# Substitutions in an antibody Fv modeled against centromere protein X

The site on centromere protein X from Otophysi posed a problem of mixed chemistry. Its helices presented nonpolar side chains among acidic and basic ones, and the modeled sequence, possibly a single domain, ended in an aspartate and a phenylalanine. A binder had to cover the greasy surface while accommodating the charges around it.

Target sequence: MAGQEREVVFKKETVSKLLMMFFKDDKSKVSNDTVILMAEMLRIFVIEATRRAIKQAENEDCVGVDLEHVEKILPQLLLDF

Starting Fv: VH: QVQLVQSGAEVKKPGSSVKVSCKASGGSLSNFAVSWVRQAPGQGLEWMGWIHPGAGKTNYAQKFQGRVIITADESSNTAYMELNSLKSEDTAVYYCAKRLNILELFLESRTGRKFDIWGQGTMVTVSS VL: DIVLTQTPLSLPVSLGDQASISCRSSQSLEGLSVYTQLHWYLQKPGQSPKLLIYKVSDRASGVPDRFSGSGSGTDFTLKISRVEAEDLGVYFCSQAVFGESPTFGAGTKLELK

Structure prediction before any mutation:
């Protein structure tokens, strides 16, 4: 339910600064709604990658998730995303 | 935005082959997977396979493995489904449909844009 | 393949009735992706299927709020709170779990008594 799912998010300030890096003019703006959308999209990507990497590690009988597990699932994840 | 337009109806003899085209517009076929789904008269929907042209990947339903060939031509923005060794039970409407990805499922819930895109269907009749 | 079993296969109604359609999967659709890939389509005569509900409970754009989806695990339900004439047709559930072949339920024909 809603209360349990809420709290790990990317900081809006970080996402905003990344989006702003590529403007020529310091007066250019990114809307708050755009920053929120991008932050949520990034969160969804990380969650999906993590779930797939955990499954990959389990299939290989590994105790934890290592870089190799992420590398193995990324090509298919990028197709599905 | 993306639209899928299919080739016209075909009448075929048993033992022959059919190749149905599915032309995309409003978006590049390289950016999404296309599924082929058929529906025999009075029956439900049957997934046949999909192709992701940009990744060069195809998957086929086990029932159709060995009889179906799904291809794409990125230069004409067109996907194709070829079904070989036709039998009367292959009489059906054949649809191409864009497969929804994770980002589109996210965007539809937030923006209300439609990402569910189906071709109009192609009737293939197999008769003596 | 994941088998989807719809019940009922035919659902006669009067306009204004509530309607409920069940879809049961042969294995859990949970835990495989951030989204549970269980969708509902409506197909009217002579038309392609059109997405009605996606991700179990989200209404596609333009779908009125008398349609609702619910469920989890292996059991999913589509409900129509007050059937209108435009709602008549065949309803399909579908799973599109990444890594699996997509499958469809056999369909439920919503028709007037």
């Amino acid at each position: 339910m809603a209360g349990q799912e809420r709290e790990v998010v990317f900081k809006k300030e970080t996402v905003s600064k990344l989006l702003m890096m590529f403007f020529k003019d310091d007066k250019s703006k990114v809307s708050n709604d755009t920053v929120i959308l991008m932050a949520e999209m990034l969160r969804i990507f990380v969650i999906e990658a993590t779930r797939r990497a955990i499954k990959q590690a389990e299939n290989e009988d590994c105790v934890g998730v290592d870089l190799e597990h992420v590398e193995k699932i990324l090509p298919q994840l990028l197709l599905d995303f | 935005q993306v639209q899928l337009v299919q080739s016209g109806a075909e009448v075929k003899k048993p033992g022959s082959s059919v190749k149905v085209s599915c032309k995309a517009s409003g978006g590049s076929l390289s950016n999404f997977a296309v599924s082929w789904v058929r529906q025999a008269p009075g029956q439900g929907l049957e997934w046949m396979g999909w192709i992701h042209p940009g990744a060069g990947k195809t998957n086929y339903a086990q029932k159709f493995q060995g009889r179906v060939i799904i291809t794409a031509d990125e230069s004409s923005n067109t996907a194709y489904m070829e079904l070989n060794s036709l039998k009367s039970e292959d009489t059906a409407v054949y649809y191409c449909a864009k497969r929804l990805n994770i980002l589109e499922l996210f965007l539809e819930s937030r923006t209300g844009r439609k990402f569910d895109i189906w071709g109009q269907g192609t009737m293939v009749t197999v008769s003596s | 393949d994941i088998v989807l079993t719809q019940t009922p296969l035919s659902l006669p109604v009067s306009l204004g009735d509530q309607a409920s359609i069940s879809c049961r999967s042969s294995q859990s659709l949970e835990g495989l992706s951030v989204y549970t890939q269980l969708h509902w389509y409506l197909q009217k005569p002579g038309q392609s299927p059109k997405l009605l509900i996606y991700k179990v409970s989200d209404r596609a754009s333009g779908v009125p709020d008398r349609f609702s989806g619910s469920g989890s695990g292996t059991d999913f339900t589509l409900k129509i709170s007050r059937v209108e004439a435009e709602d008549l047709g065949v309803y399909f559930c579908s799973q599109a779990v990444f890594g699996e072949s997509p499958t469809f339920g056999a369909g439920t024909k919503l028709e007037l008594k």

All structures and binding effects described here were computed, and none was tested by experiment. HC and LC denote the binder's heavy and light chains, numbered sequentially rather than by an antibody scheme; residues without either label belong to the target. A script chose the substitutions, applying each candidate's set to the best design so far.

## 1. HC S28T

HC Ser28, in CDR-H1, had no persistent contact with the target. The model indicated essentially unaltered binding for S28T. Threonine also made no lasting contact, so its extra methyl group probably had nothing to act on. The starting design was retained.

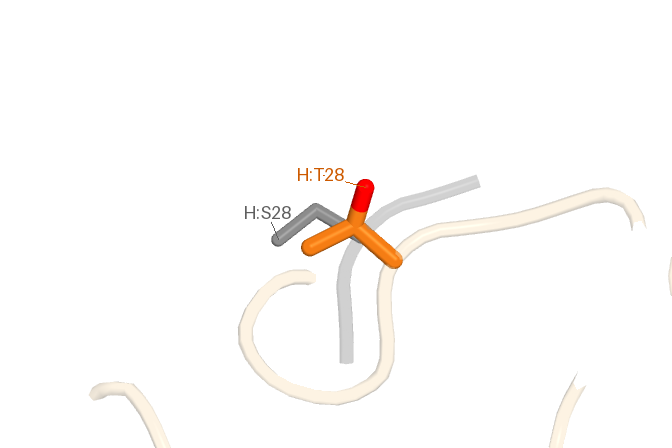
HC S28T, with the old side chain in gray and the new in orange; target residues, blue in these close-ups, are too distant to appear. Only one of the repeated predictions is pictured each time, with dashes for its possible hydrogen bonds; some don't hold up in repeat predictions, and the text doesn't count them.

## 2. HC N101V and LC L32Y

HC Asn101, in CDR-H3, lay against Phe81 and hydrogen-bonded to its backbone, while LC Leu32, in CDR-L1, grazed Glu48 and Arg51. The pair amounted to a large predicted loss for binding and was discarded. The complex could not be modeled reliably, leaving the new contacts unknown. Valine cannot form a side-chain hydrogen bond and tyrosine needs more room than leucine, but neither could be singled out as the cause.

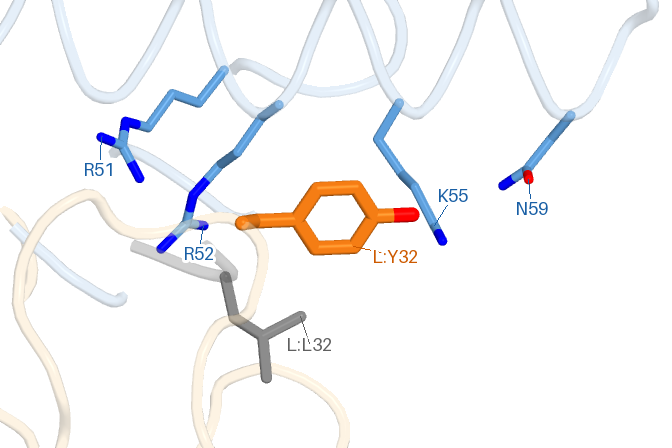
LC L32Y, overlaid on the earlier design's pose, with target Arg51, Arg52, Lys55 and Asn59.

## 3. HC R113E and LC F98Y

HC Arg113, in CDR-H3, had no stable target contact, and LC Phe98, in CDR-L3, rested against Asp80. Compared with the best design so far, the candidate held the advantage in predicted binding, and both substitutions were carried forward.

LC Tyr98 now lay against Arg52 and made a backbone hydrogen bond with Lys55. HC Glu113 remained out of contact, and HC Ile102 lost its packing against Asp80. A polar aromatic ring may have suited this charged area, although the charge reversal could also have contributed indirectly.

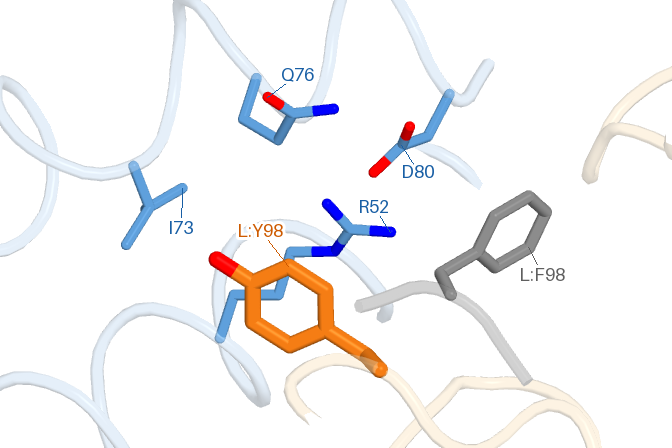
LC F98Y with target Arg52, Ile73, Gln76 and Asp80.

## 4. HC N101T

In the updated model, HC Asn101 touched Phe81 without its earlier hydrogen bond. In this binder, N101T was predicted to boost binding, and it was kept. Threonine contacted both Asp80 and Phe81 and hydrogen-bonded to the Phe81 backbone. It probably suited the chain end by combining a compact packing surface with a hydroxyl, which the similarly shaped valine of candidate 2 lacked.

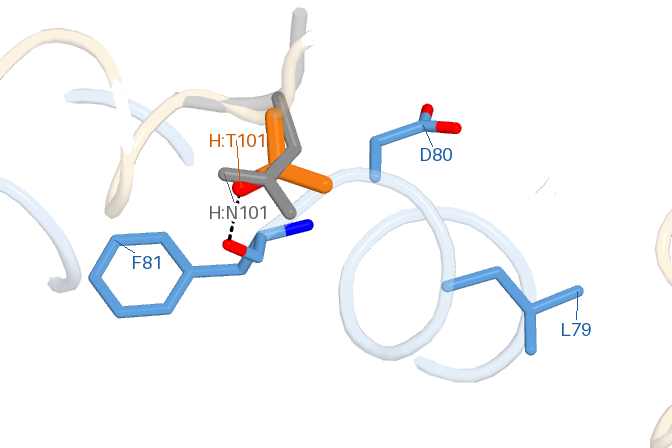
HC N101T with target Leu79, Asp80 and Phe81.

## 5. HC S30N

HC Ser30, in CDR-H1, did not engage the target consistently. Under S30N, computed binding was essentially unaffected, and the substitution was not adopted. Asparagine found no steady partner either, as expected of a polar exchange outside the interface.

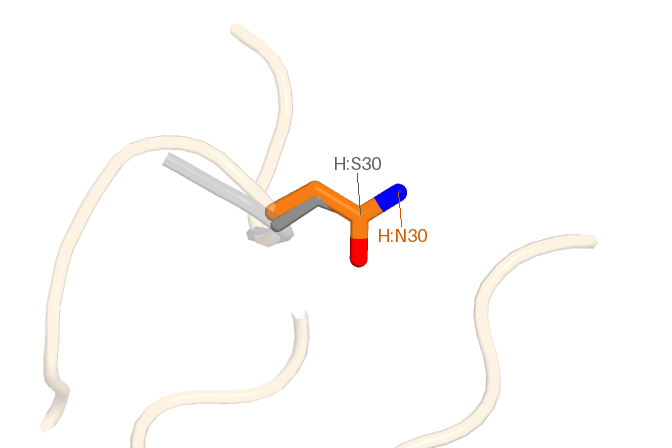
HC S30N, with no target residue near enough to be drawn.

## 6. HC I102R

HC Ile102, in CDR-H3, lay against Glu48 and Phe81, and its main chain hydrogen-bonded to that of Asp80. Modeling indicated severely impaired binding for I102R, which was rejected. No dependable arrangement of the complex emerged. Despite the acidic neighbors, a long, charged side chain may have fitted poorly beside Phe81 and disturbed the backbone pairing.

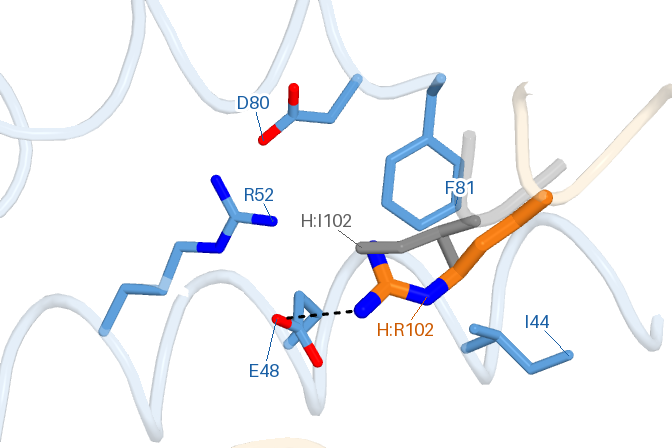
HC I102R with target Ile44, Glu48, Arg52, Asp80 and Phe81.

## 7. HC I102F and HC L103I

Next to HC Ile102 and its contacts with Glu48, Asp80 and Phe81, HC Leu103 touched Met41 and Phe81 and paired with the Phe81 backbone. Together, the substitutions represented a predicted loss for binding and were dropped.

HC Phe102 contacted Glu48, Asp80 and Phe81 and formed main-chain hydrogen bonds with the latter two. HC Ile103 kept its interactions with Phe81 but no longer reached Met41. Isoleucine's branching nearer the backbone may have cost that contact, or the ring may have been too bulky; the effects were not separated.

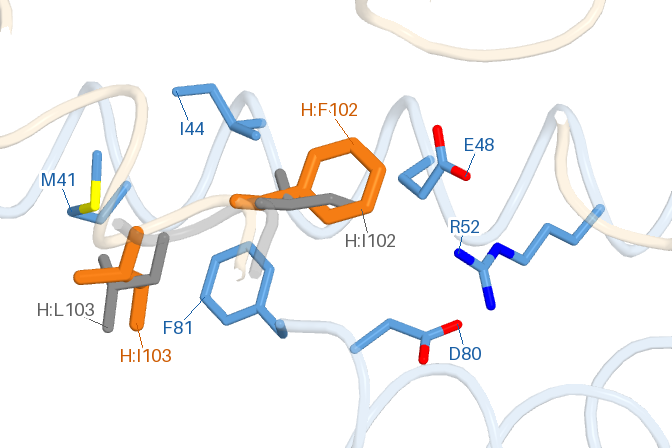
HC I102F and HC L103I with target Met41, Ile44, Glu48, Asp80 and Phe81.

## 8. HC F106S

HC Phe106, in CDR-H3, covered a helical patch formed by Leu37, Glu40, Met41 and Ile44. In predicted binding, the best design so far held a large advantage over F106S and was retained. Serine only brushed Ile44. The small, polar side chain presumably left exposed the largely nonpolar surface that the ring had buried.

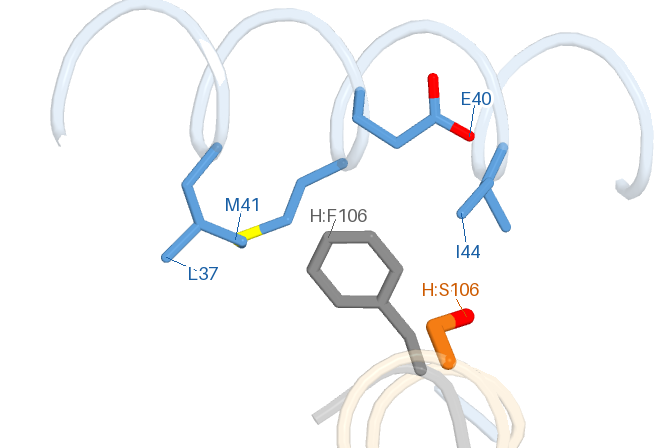
HC F106S with target Leu37, Glu40, Met41 and Ile44.

## 9. HC F106S and LC Y35M

This candidate replaced the same HC Phe106 ring along with LC Tyr35, a CDR-L1 residue in marginal contact with Ile44. The combination sharply reduced computed binding and was set aside.

HC Ser106 touched only Ile44, and LC Met35 had no lasting contact. New packing of HC Ile102 against Asp80 and HC Leu107 against Leu37 evidently did not compensate. Because F106S alone had been so costly, the missing ring was a sufficient explanation, and the effect of Y35M remained unclear.

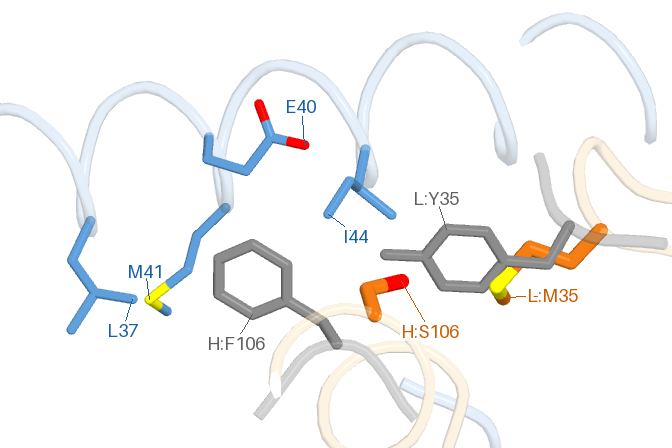
HC F106S and LC Y35M with target Leu37, Glu40, Met41 and Ile44.

## 10. HC R99E and HC T101D

HC Arg99, in CDR-H3, formed a salt bridge with Asp80, while HC Thr101 touched Asp80 and Phe81 and hydrogen-bonded to the latter's backbone. Under these substitutions, predicted binding was far worse, and neither was kept. The model gave no trustworthy placement. Removing a cation and adding carboxylates near Asp80 probably turned attraction into repulsion, although each substitution's share was unknown.

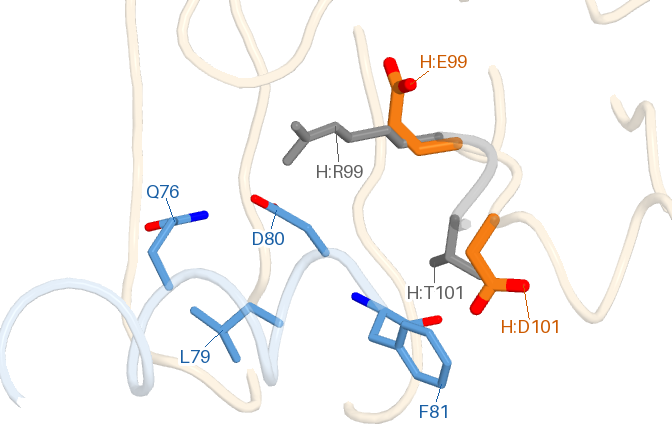
HC R99E and HC T101D, overlaid on the earlier design's pose, with target Gln76, Leu79, Asp80 and Phe81.

## 11. HC T111L and LC G31D

HC Thr111, in CDR-H3, had no steady target contact, and LC Gly31, in CDR-L1, hydrogen-bonded to Arg51 through its backbone. The model indicated improved binding for the pair, which became part of the best design so far.

LC Asp31 lay against Arg51 and formed a salt bridge with it, whereas HC Leu111 stayed out of contact. The new charge pair was the likelier explanation, though G31D was not evaluated alone.

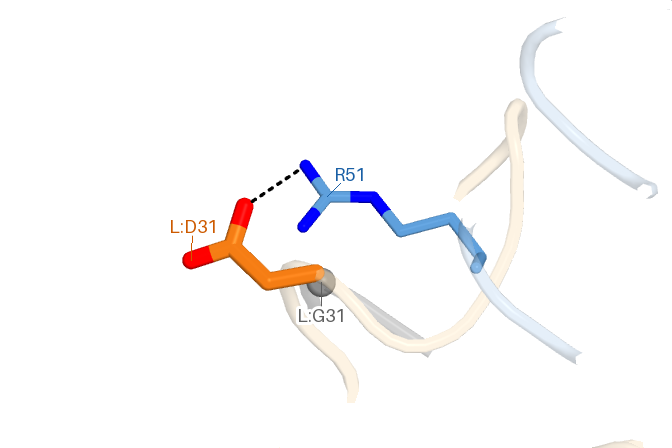
LC G31D with target Arg51.

## 12. LC Q37L and LC S101P

Neither LC Gln37, in CDR-L1, nor LC Ser101, in CDR-L3, made regular contact with the target. The pair proved essentially neutral for predicted binding and was not carried forward. Leucine and proline likewise stayed clear of the target, suggesting that the added hydrophobicity and rigidity hardly influenced the interface.

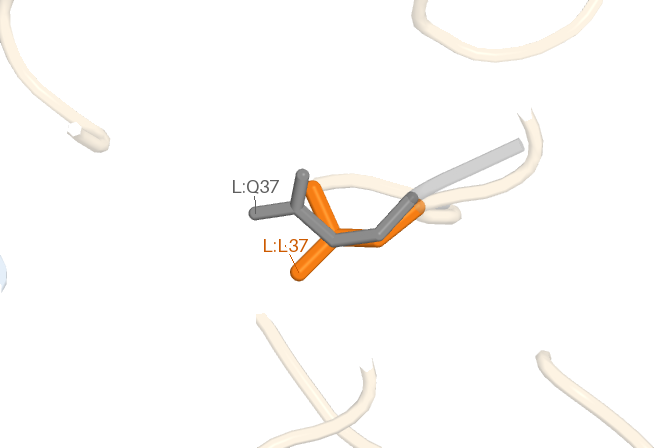
LC Q37L, with no target residue within drawing range.

## 13. HC F106D and LC Y98W

HC Phe106 still covered Leu37, Glu40, Met41 and Ile44, and LC Tyr98 rested against Arg52. The computed binding comparison strongly favored the best design so far, which remained in place.

HC Asp106 retained contact with Ile44 but brought a negative charge close to Glu40. LC Trp98 spread across Arg52, Lys55 and Ile73, and HC Lys57 regained contact with Leu79. Loss of the phenyl ring, compounded by repulsion, probably dominated and obscured any effect of tryptophan.

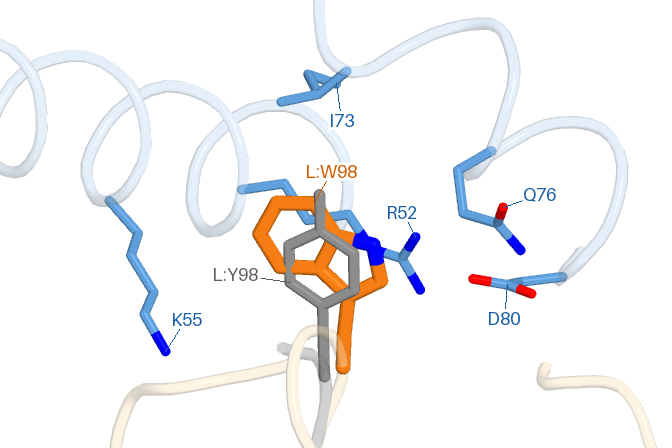
LC Y98W with target Arg52, Lys55, Ile73, Gln76 and Asp80.

## 14. LC A96D and LC S101P

LC Ala96 and LC Ser101, both in CDR-L3, lacked stable target contacts. In this binder, the substitutions did not appreciably alter predicted binding and were not adopted. Neither new residue engaged the target, so the added charge apparently had no partner there.

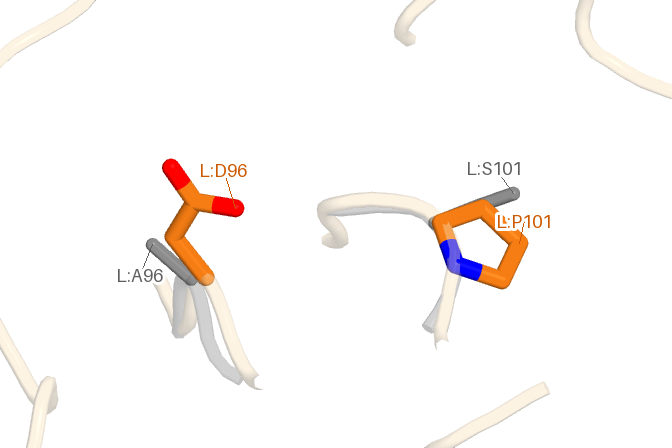
LC A96D and LC S101P, with no target residue close enough to be shown.

## 15. HC L107S and LC S33L

HC Leu107, in CDR-H3, lightly touched Leu37, and LC Ser33, in CDR-L1, hydrogen-bonded to Glu48. Under this pair, modeled binding was much worse, and the candidate was rejected.

HC Ser107 still skimmed Leu37, but LC Leu33 had no steady contact, and LC Asp31 lost both its packing and its salt bridge with Arg51. Packing gained by HC Lys57, HC Ile102 and LC Tyr35 did not make up the difference. Removing the serine hydroxyl may have unseated CDR-L1, although a contribution from L107S could not be excluded.

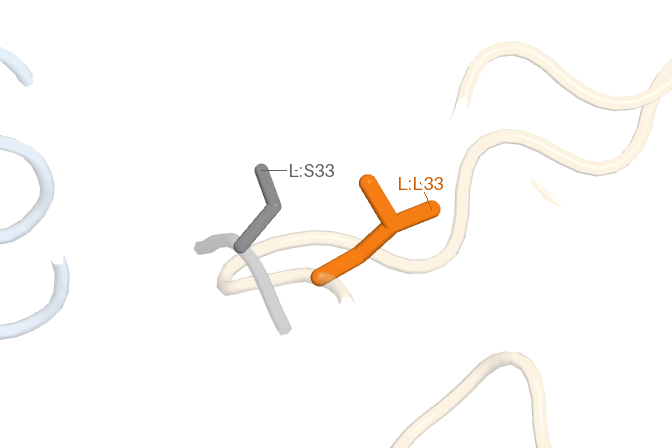
LC S33L, with the earlier binder overlaid on the new pose and no target residue near enough to be drawn.

## The resulting design

Candidate 11 was the best overall, combining HC N101T, T111L and R113E with LC G31D and F98Y. Its predicted binding was far better than that of the starting design, and its interface was modeled with confidence.

Final Fv: VH: QVQLVQSGAEVKKPGSSVKVSCKASGGSLSNFAVSWVRQAPGQGLEWMGWIHPGAGKTNYAQKFQGRVIITADESSNTAYMELNSLKSEDTAVYYCAKRLTILELFLESRLGEKFDIWGQGTMVTVSS VL: DIVLTQTPLSLPVSLGDQASISCRSSQSLEDLSVYTQLHWYLQKPGQSPKLLIYKVSDRASGVPDRFSGSGSGTDFTLKISRVEAEDLGVYFCSQAVYGESPTFGAGTKLELK

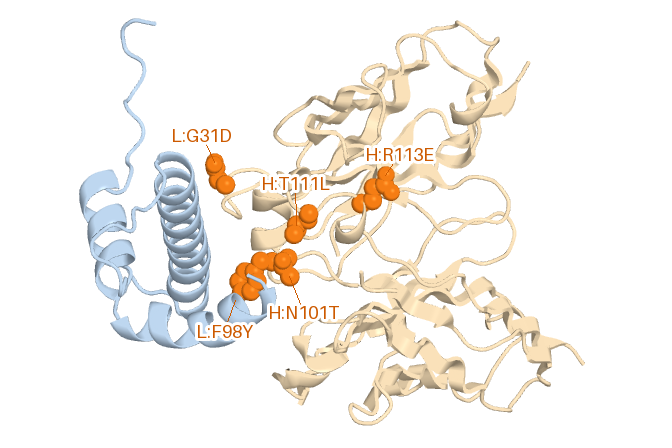
The final complex, with the target in pale blue, the binder in pale orange and side chains differing from the start as orange spheres.

## What the predictions favored

CDR-H3 carried much of the interface. The predictions favored a large nonpolar ring, HC Phe106, over Leu37, Met41 and Ile44, and aliphatic HC Ile102 and HC Leu103 around Phe81, with their backbones paired to the target's chain end. Beside them, a small hydroxyl-bearing residue, HC Thr101, suited the Phe81 backbone, and a cation, HC Arg99, complemented Asp80.

The best design met the charged helical surface with an acid, LC Asp31, at Arg51, a hydroxyl, LC Ser33, at Glu48, and a polar aromatic, LC Tyr98, at Arg52. LC Val34 against Ile44 and Ile47, and CDR-H2 against Gln76 and Leu79, also contributed contacts but were never varied.

The predictions argued against small polar residues at HC position 106 and arginine at HC position 102. Less directly, because the substitutions came in pairs, they disfavored acids near Glu40 or Asp80, reshaping HC positions 102 and 103 together, and losing the hydrogen bond to Glu48. Candidates that changed only noncontacting positions made little predicted difference.